Designing a nanobody against a Trinickia DUF3022 protein

The target is a DUF3022 domain-containing protein from Trinickia, possibly one domain of it: MTAALDVRPSVVEIEHALSKSFPYPSTAITHVTDSRGVVTIRVSWVASAATMSILDSRCALNLVFEPEATARYAALRGADRLRAREGLRTLAEDEVRAHLPTGDSDLTECNLTVGVRASTIDEAVRGRA

The starting nanobody, numbered sequentially along its chain, is: EVQLAESGGGLVEPGGSLRLSCAASGRISGIQQVGWGRQAPGKQRELVATILFDFLTNYVDSVKGRFTISRDNAKNTVYLQMNSLKPEDTAVYYCNALVQTGEDKYEHSWGQGTQVTVSS

Predicted structure:
């Protein structure tokens, strides 16, 4: 029987790292945890795409952590823990850069979802180039 | 209130280049997005280039590859480099900021505009 692990400090650390790329007050960063222990960190903002004239879009990036991923992060210490949360910040930037509509696309709402698995945490620690 | 000041407009021949500058001042906290819009005679104002956060740019197709938006955070200044200018780029160009003004309220702030004329 594994002792209960309080994952809230881990989630707060990751939210703080994300805020370096998605700064308050321009964005809202919140989280929920479901009954299975899946944590979803939601980064949301308002933007106008160039092709949407002046109309604004409400956008979000959802990072969905499997319980094993949250536990994997929580077990890290020192430099590995820092590398993991910085790697997650970079992942978030890359997903937004790669998947938001660009150009003349007509966009009324934009939502992205990225699954974070234990292997995602391991990759973030390694700082994959 | 955010104040935006444009400069760099003018008259240029087709194929020429201009660089527009926009300095932001006043209450700059809450700036979500900066960009450039333009309004040609008889047309609605349109955003043509935006930069969100410090890393995410977007352009309308008619200016892609010719216009480049950039930001100097130390100076709170946004630039629009316009190359290979065409007569259809003739417009008043406005700096734009999308600014959070309340908990869930967002407003566009616009500068006074600078005229760009591309004339053969």

Every structure and binding outcome here is predicted by computer rather than measured.

What happens with L52I+D104G+Y106F, one swap in CDR2 and two in CDR3? The candidate is predicted to be neutral, so the parent sequence stays. Binder Leu52 rests against target Trp45, whereas Ile52 only grazes target Ala47. Gly104 trades the aspartate's salt bridge with target Arg58 for a backbone hydrogen bond, and Phe106 meets target Val46 as the tyrosine does. Binder His108 also loses touch with target Ile54. Unless the swaps offset one another, neither the salt bridge nor the tyrosine hydroxyl seems essential.

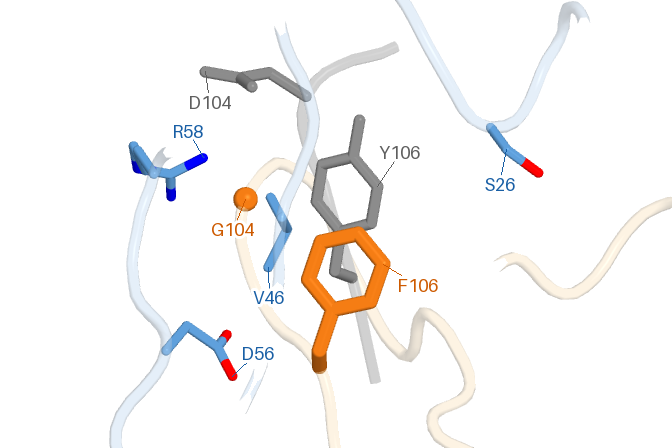
Y106F and D104G near target Ser26, Val46, Asp56 and Arg58, with old side chains gray, new ones orange and target residues blue. The close-ups each come from a single predicted structure, whose polar contacts are dashed; the text goes by what most predictions agree on, which may be fewer bonds.

How does L56V+Q100D+D104L compare? It comes out level in the prediction and is not kept. In CDR2, Leu56 lies against target Val96 and Arg97, which the shorter valine hardly reaches. In CDR3, position 100 goes from faint contact to nothing consistent, and Leu104 replaces the salt bridge with a backbone hydrogen bond to target Arg58. Binder His108 again leaves target Ile54, but binder Leu47 gains target Ala50 and binder Phe55 gains target Val96 and Arg97, perhaps balancing the losses.

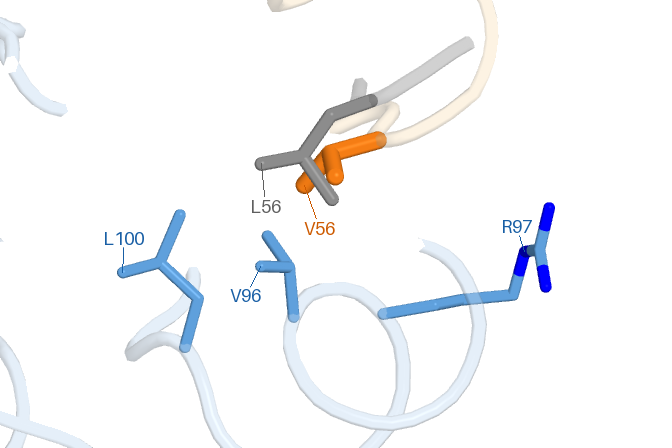
L56V beside target Val96, Arg97 and Leu100.

What about L98R+D104N+Y106E, all in CDR3? This candidate is predicted to bind far worse, and no reliable complex emerges. In the parent sequence, Leu98 touches target Ala47, Asp104 pairs with target Arg58 and Tyr106 covers target Val46. Putting charges against two nonpolar residues is a plausible cause, since charged groups give up water at a cost, but no single swap can be blamed.

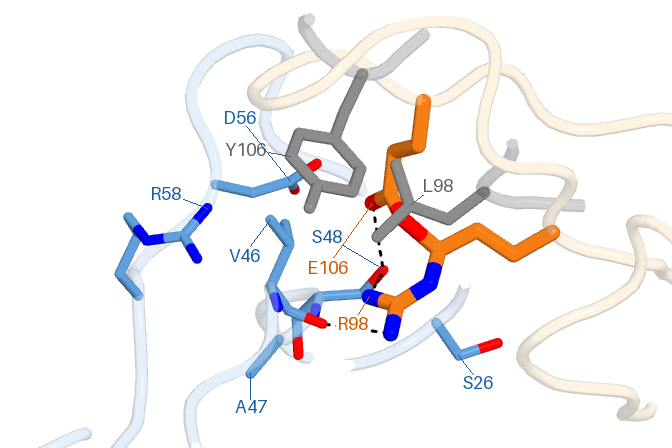
L98R and Y106E near target Val46, Ala47, Ser48 and Arg58.

Where does D54T+N58K+Y106L lead? It is predicted to boost binding greatly and becomes the parent sequence. In CDR2, Asp54 has no lasting partner, whereas Thr54 hydrogen-bonds to the backbone of target Lys20 and Ser21 and nestles against Ser21 and Pro23. Lys58 keeps the asparagine's contact with target Thr102 but drops its hydrogen bond to target Gly103. In CDR3, Leu106 extends the tyrosine's contact with target Val46 to Ala47 and Ser48.

The nanobody also settles into a different position. Its Phe55 gains target Val96, its Asp61 escapes the like charge of target Asp104, and its Gln33 and Leu98 lose a hydrogen bond to target Ser48 and a contact with target Ala47, respectively. With so much changing, the credit belongs to the three swaps together.

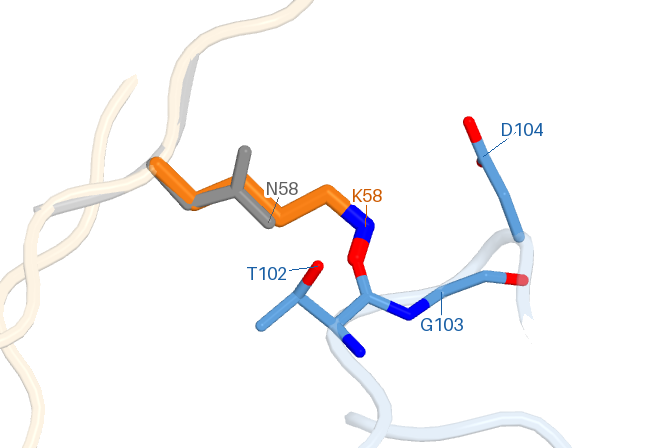
N58K near target Thr102, Gly103 and Asp104, with the old binder superimposed on the new pose.

What does I31D do in CDR1? It is predicted to be strongly deleterious and is discarded. Binder Ile31 merely brushes target Ser26, while Asp31 sits against target Pro23 in a displaced complex. A proline ring offers a carboxylate no hydrogen bond, so the charge may be poorly accommodated. The isoleucine could also help to shape its own loop.

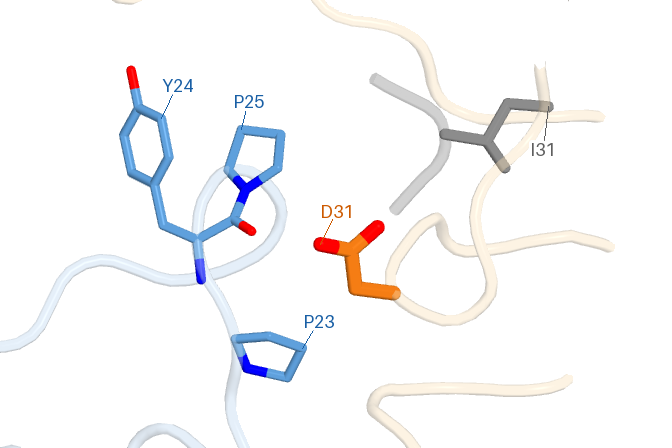
I31D near target Pro23, Tyr24 and Pro25, with the old binder superimposed on the new pose.

And Q32H, one position along? The candidate underperforms in silico, so glutamine stays. Binder Gln32 touches target Ser26 and hydrogen-bonds to the backbone of target Val46. Histidine keeps both interactions and adds contact with target Trp45, so the contacts do not explain the decline. Possibly the rigid ring makes the same bond with poorer geometry.

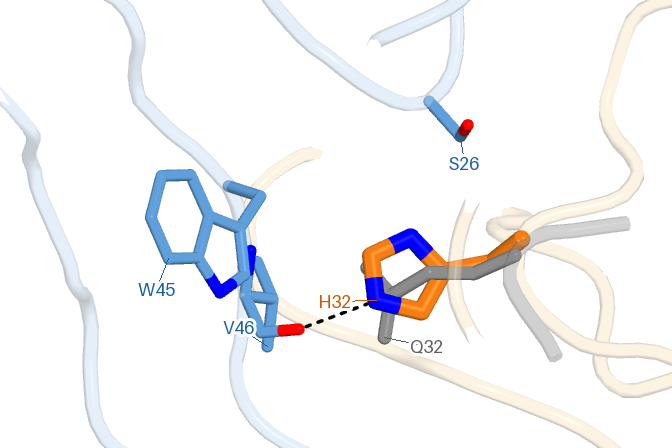
Q32H beside target Ser26, Trp45 and Val46.

How does T54E fare in CDR2? It falls far behind in the prediction. The threonine's hydrogen bonds to target Lys20 and Ser21 vanish, along with its fit against Ser21 and Pro23, and glutamate only skims Lys20. New contacts from binder Leu56 to target Leu100 and from binder Lys58 to target Pro101 do not compensate. The site appears to suit a small, neutral hydroxyl group, which can donate a hydrogen bond to backbone oxygen as a carboxylate cannot. Thr54 is retained.

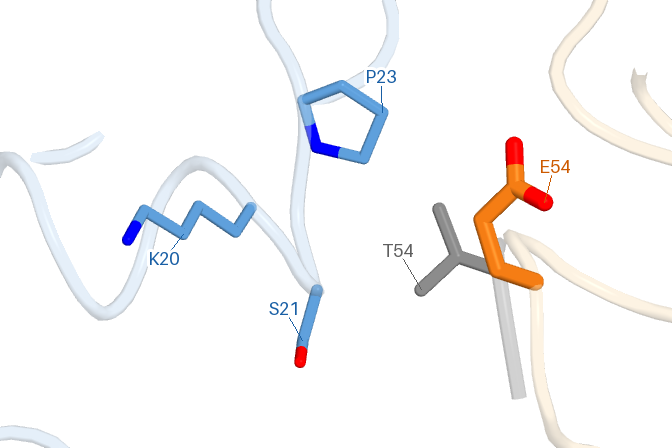
T54E beside target Lys20, Ser21 and Pro23.

What is the effect of F53H, also in CDR2? It is predicted to diminish binding sharply, leaving no trustworthy model of the complex. Binder Phe53 fits against target Phe22, Thr27 and Trp45, a largely aromatic patch spanning a loop and a strand. Histidine is also a ring, but smaller and more polar, and probably covers this surface poorly. As a lone swap, it marks Phe53 as a likely anchor.

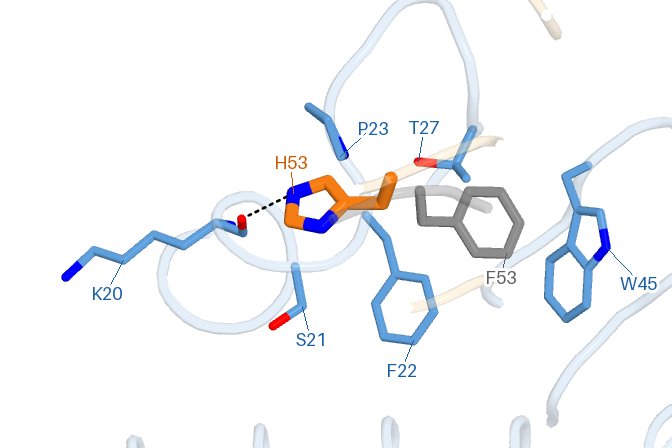
F53H among target Phe22, Pro23, Thr27 and Trp45.

What follows from I31L+L56S+K58L, across CDR1 and CDR2? The candidate is predicted to bind much worse and cannot be placed with confidence. In the parent sequence, Ile31 is marginally in touch with target Ser26, Leu56 leans on target Arg97 and Lys58 meets target Thr102. Serine removes nonpolar surface at 56 and leucine removes the charge at 58. Either could matter, as could the altered branching at 31.

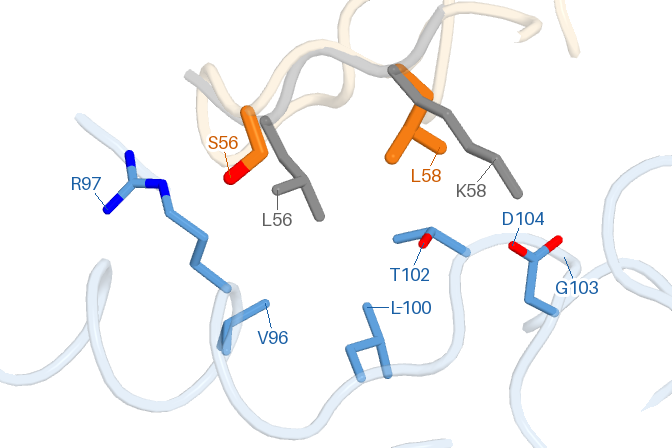
K58L and L56S near target Val96, Arg97, Leu100 and Thr102, with the candidate superimposed on the earlier pose.

How does I31F turn out? It is predicted to be neutral, and Ile31 stays. Like isoleucine, phenylalanine makes only glancing contact with target Ser26. Set beside the aspartate result, this suggests that binder position 31 tolerates nonpolar bulk but gains nothing from it.

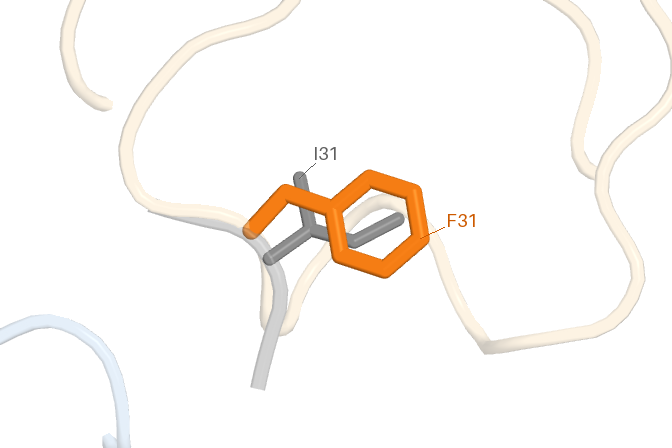
I31F, with no target residue near enough to be drawn.

What about S29L+T54D+H108I, one swap in each CDR? This set is predicted to be severely deleterious, with no dependable binding arrangement. In the parent sequence, Ser29 touches target Pro25, Thr54 bonds to target Lys20 and Ser21, and His108 has no regular partner. Restoring aspartate at 54 is a natural suspect given the glutamate result, although the other two swaps may contribute.

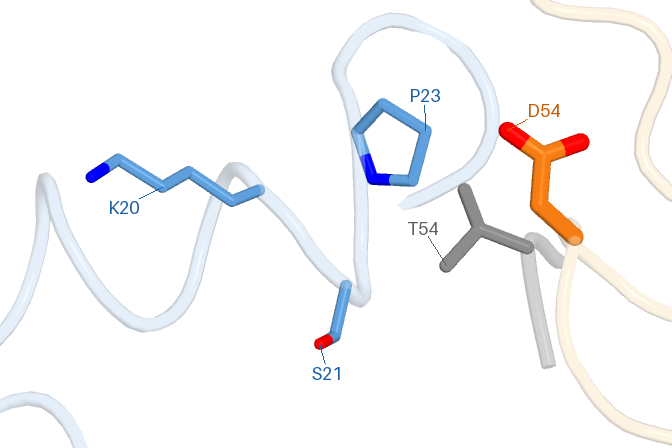
T54D beside target Lys20, Ser21 and Pro23.

How does F55M+L98I+L106F perform, with every swap staying nonpolar? It underperforms badly in silico, and the prediction finds no convincing fit. Phe55 in the parent sequence's CDR2 bridges target Ser21, Phe22, Glu93 and Val96, and flexible methionine may not replace that flat ring. In CDR3, Leu98 scarcely reaches target Ser48, while Leu106 lies along target Val46, Ala47 and Ser48. Shape seems to matter as well as hydrophobicity, though the responsible position is unresolved.

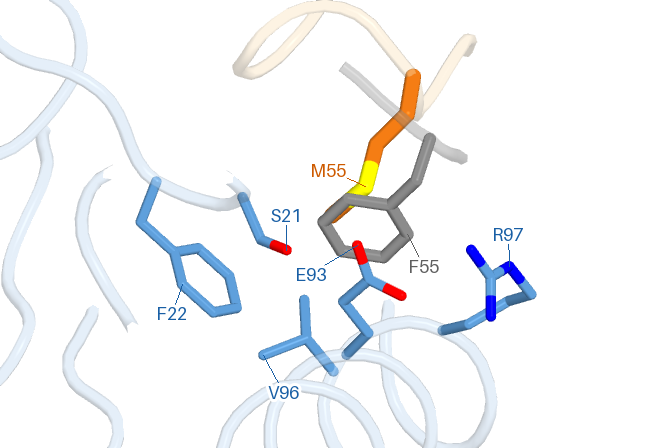
F55M among target Ser21, Phe22, Glu93 and Val96.

What does K58R do in CDR2? It is predicted to be beneficial and is carried into the parent sequence. Binder Arg58 keeps the lysine's contact with target Thr102 and adds hydrogen bonds to the backbone of target Leu100 and Pro101. The charge is unchanged, so the gain probably comes from the guanidinium group, whose several donors can reach neighboring carbonyls of this loop at once.

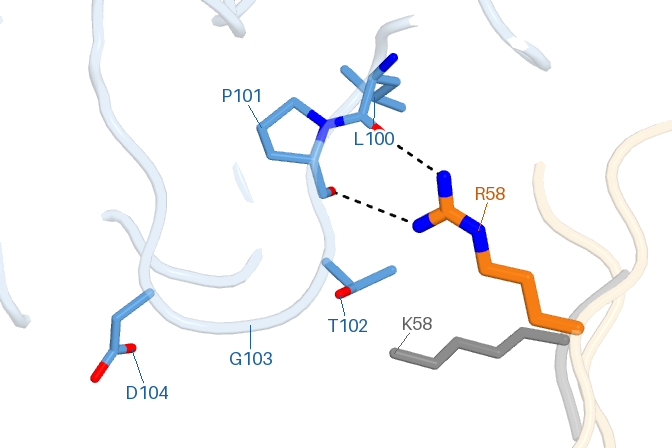
K58R beside target Leu100, Pro101 and Thr102.

How about L106W in CDR3? The candidate comes out far behind in the prediction, so leucine stays. Binder Leu106 now contacts target Val46 and Ser48. Tryptophan keeps Val46 but exchanges Ser48 for Ser26, and binder Gln100 loses its own contact with Val46. The large indole seems to fit poorly and disturb the surrounding loop.

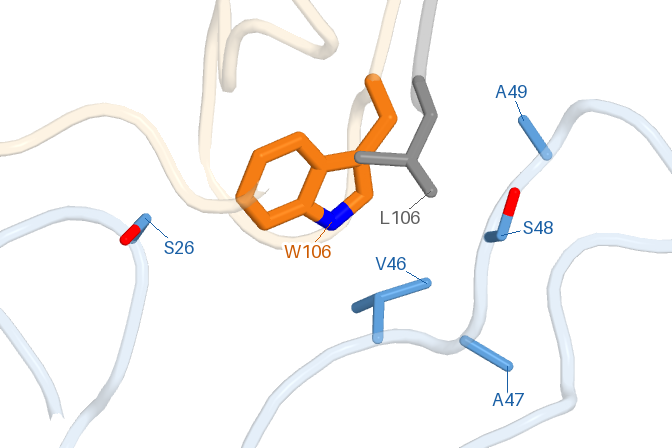
L106W near target Ser26, Val46, Ala47 and Ser48.

What comes of K105R, next door in CDR3? It is predicted to leave binding about the same and is not adopted. Both side chains only brush target Val46. Unlike at binder position 58, arginine finds no new hydrogen bonds here, which likely explains why the same exchange brings nothing.

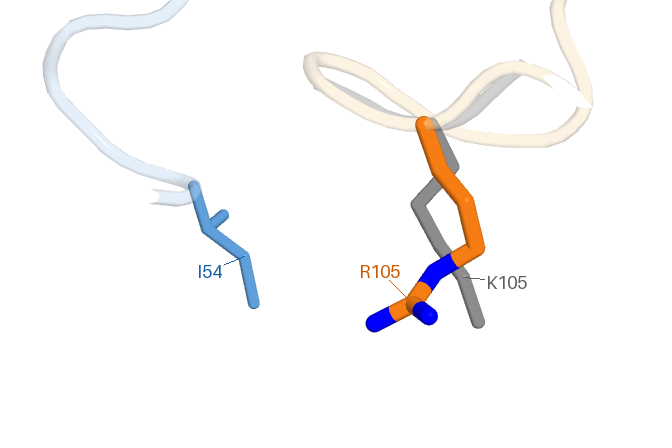
K105R near target Ile54.

Where does I31L+L56Q+D104N stand, with a swap in each CDR? It is predicted to bind far worse and yields no credible complex. In the parent sequence, Ile31 and Asp104 are peripheral, the former near target Ser26 and the latter near target Val46, Ser57 and Arg58, while Leu56 rests on target Arg97. A polar residue at 56 may be costly, but both candidates that have one also carry I31L, so the causes remain entangled.

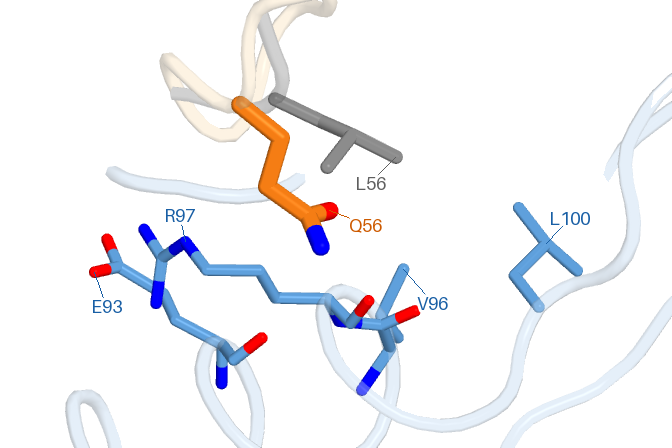
L56Q near target Glu93, Val96, Arg97 and Leu100, with the candidate superimposed on the earlier pose.

The best design overall carries D54T+N58R+Y106L. It far outperforms the starting nanobody in silico and has a confidently predicted interface: EVQLAESGGGLVEPGGSLRLSCAASGRISGIQQVGWGRQAPGKQRELVATILFTFLTRYVDSVKGRFTISRDNAKNTVYLQMNSLKPEDTAVYYCNALVQTGEDKLEHSWGQGTQVTVSS

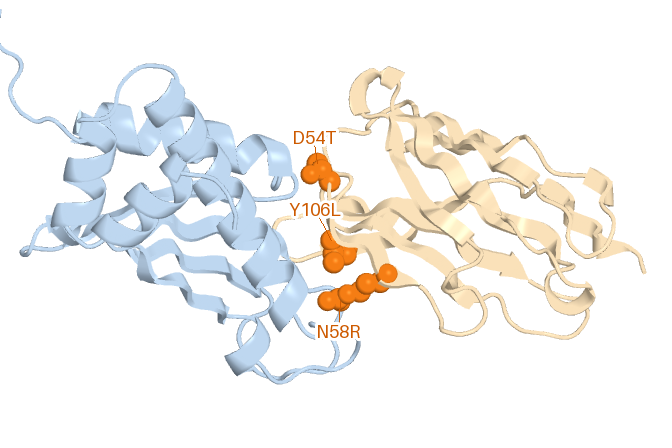
The final complex, with the target pale blue, the binder pale orange and the side chains that differ from the start as orange spheres.

For this target, the predictions favor an interface centered on the binder's CDR2. That means phenylalanine at 53 against target Phe22, Thr27 and Trp45, threonine at 54 bonding to the backbone of target Lys20 and Ser21, and arginine at 58 bonding to the backbone of target Leu100 and Pro101. Phe55 and a nonpolar residue at 56 cover the target helix bearing Glu93, Val96 and Arg97, though the evidence for them comes only from combined swaps. Around target Val46, the predictions favor binder Gln32 for its backbone hydrogen bond and a compact leucine at 106.

They disfavor acidic side chains at binder positions 31 and 54, histidine at 32 or 53, and tryptophan at 106. Extra bulk at 31 and arginine at 105 offer no predicted gain, and a salt bridge from 104 appears dispensable. The preferred side chains are those that match the shape of the target's nonpolar patches or hydrogen-bond to its exposed backbone.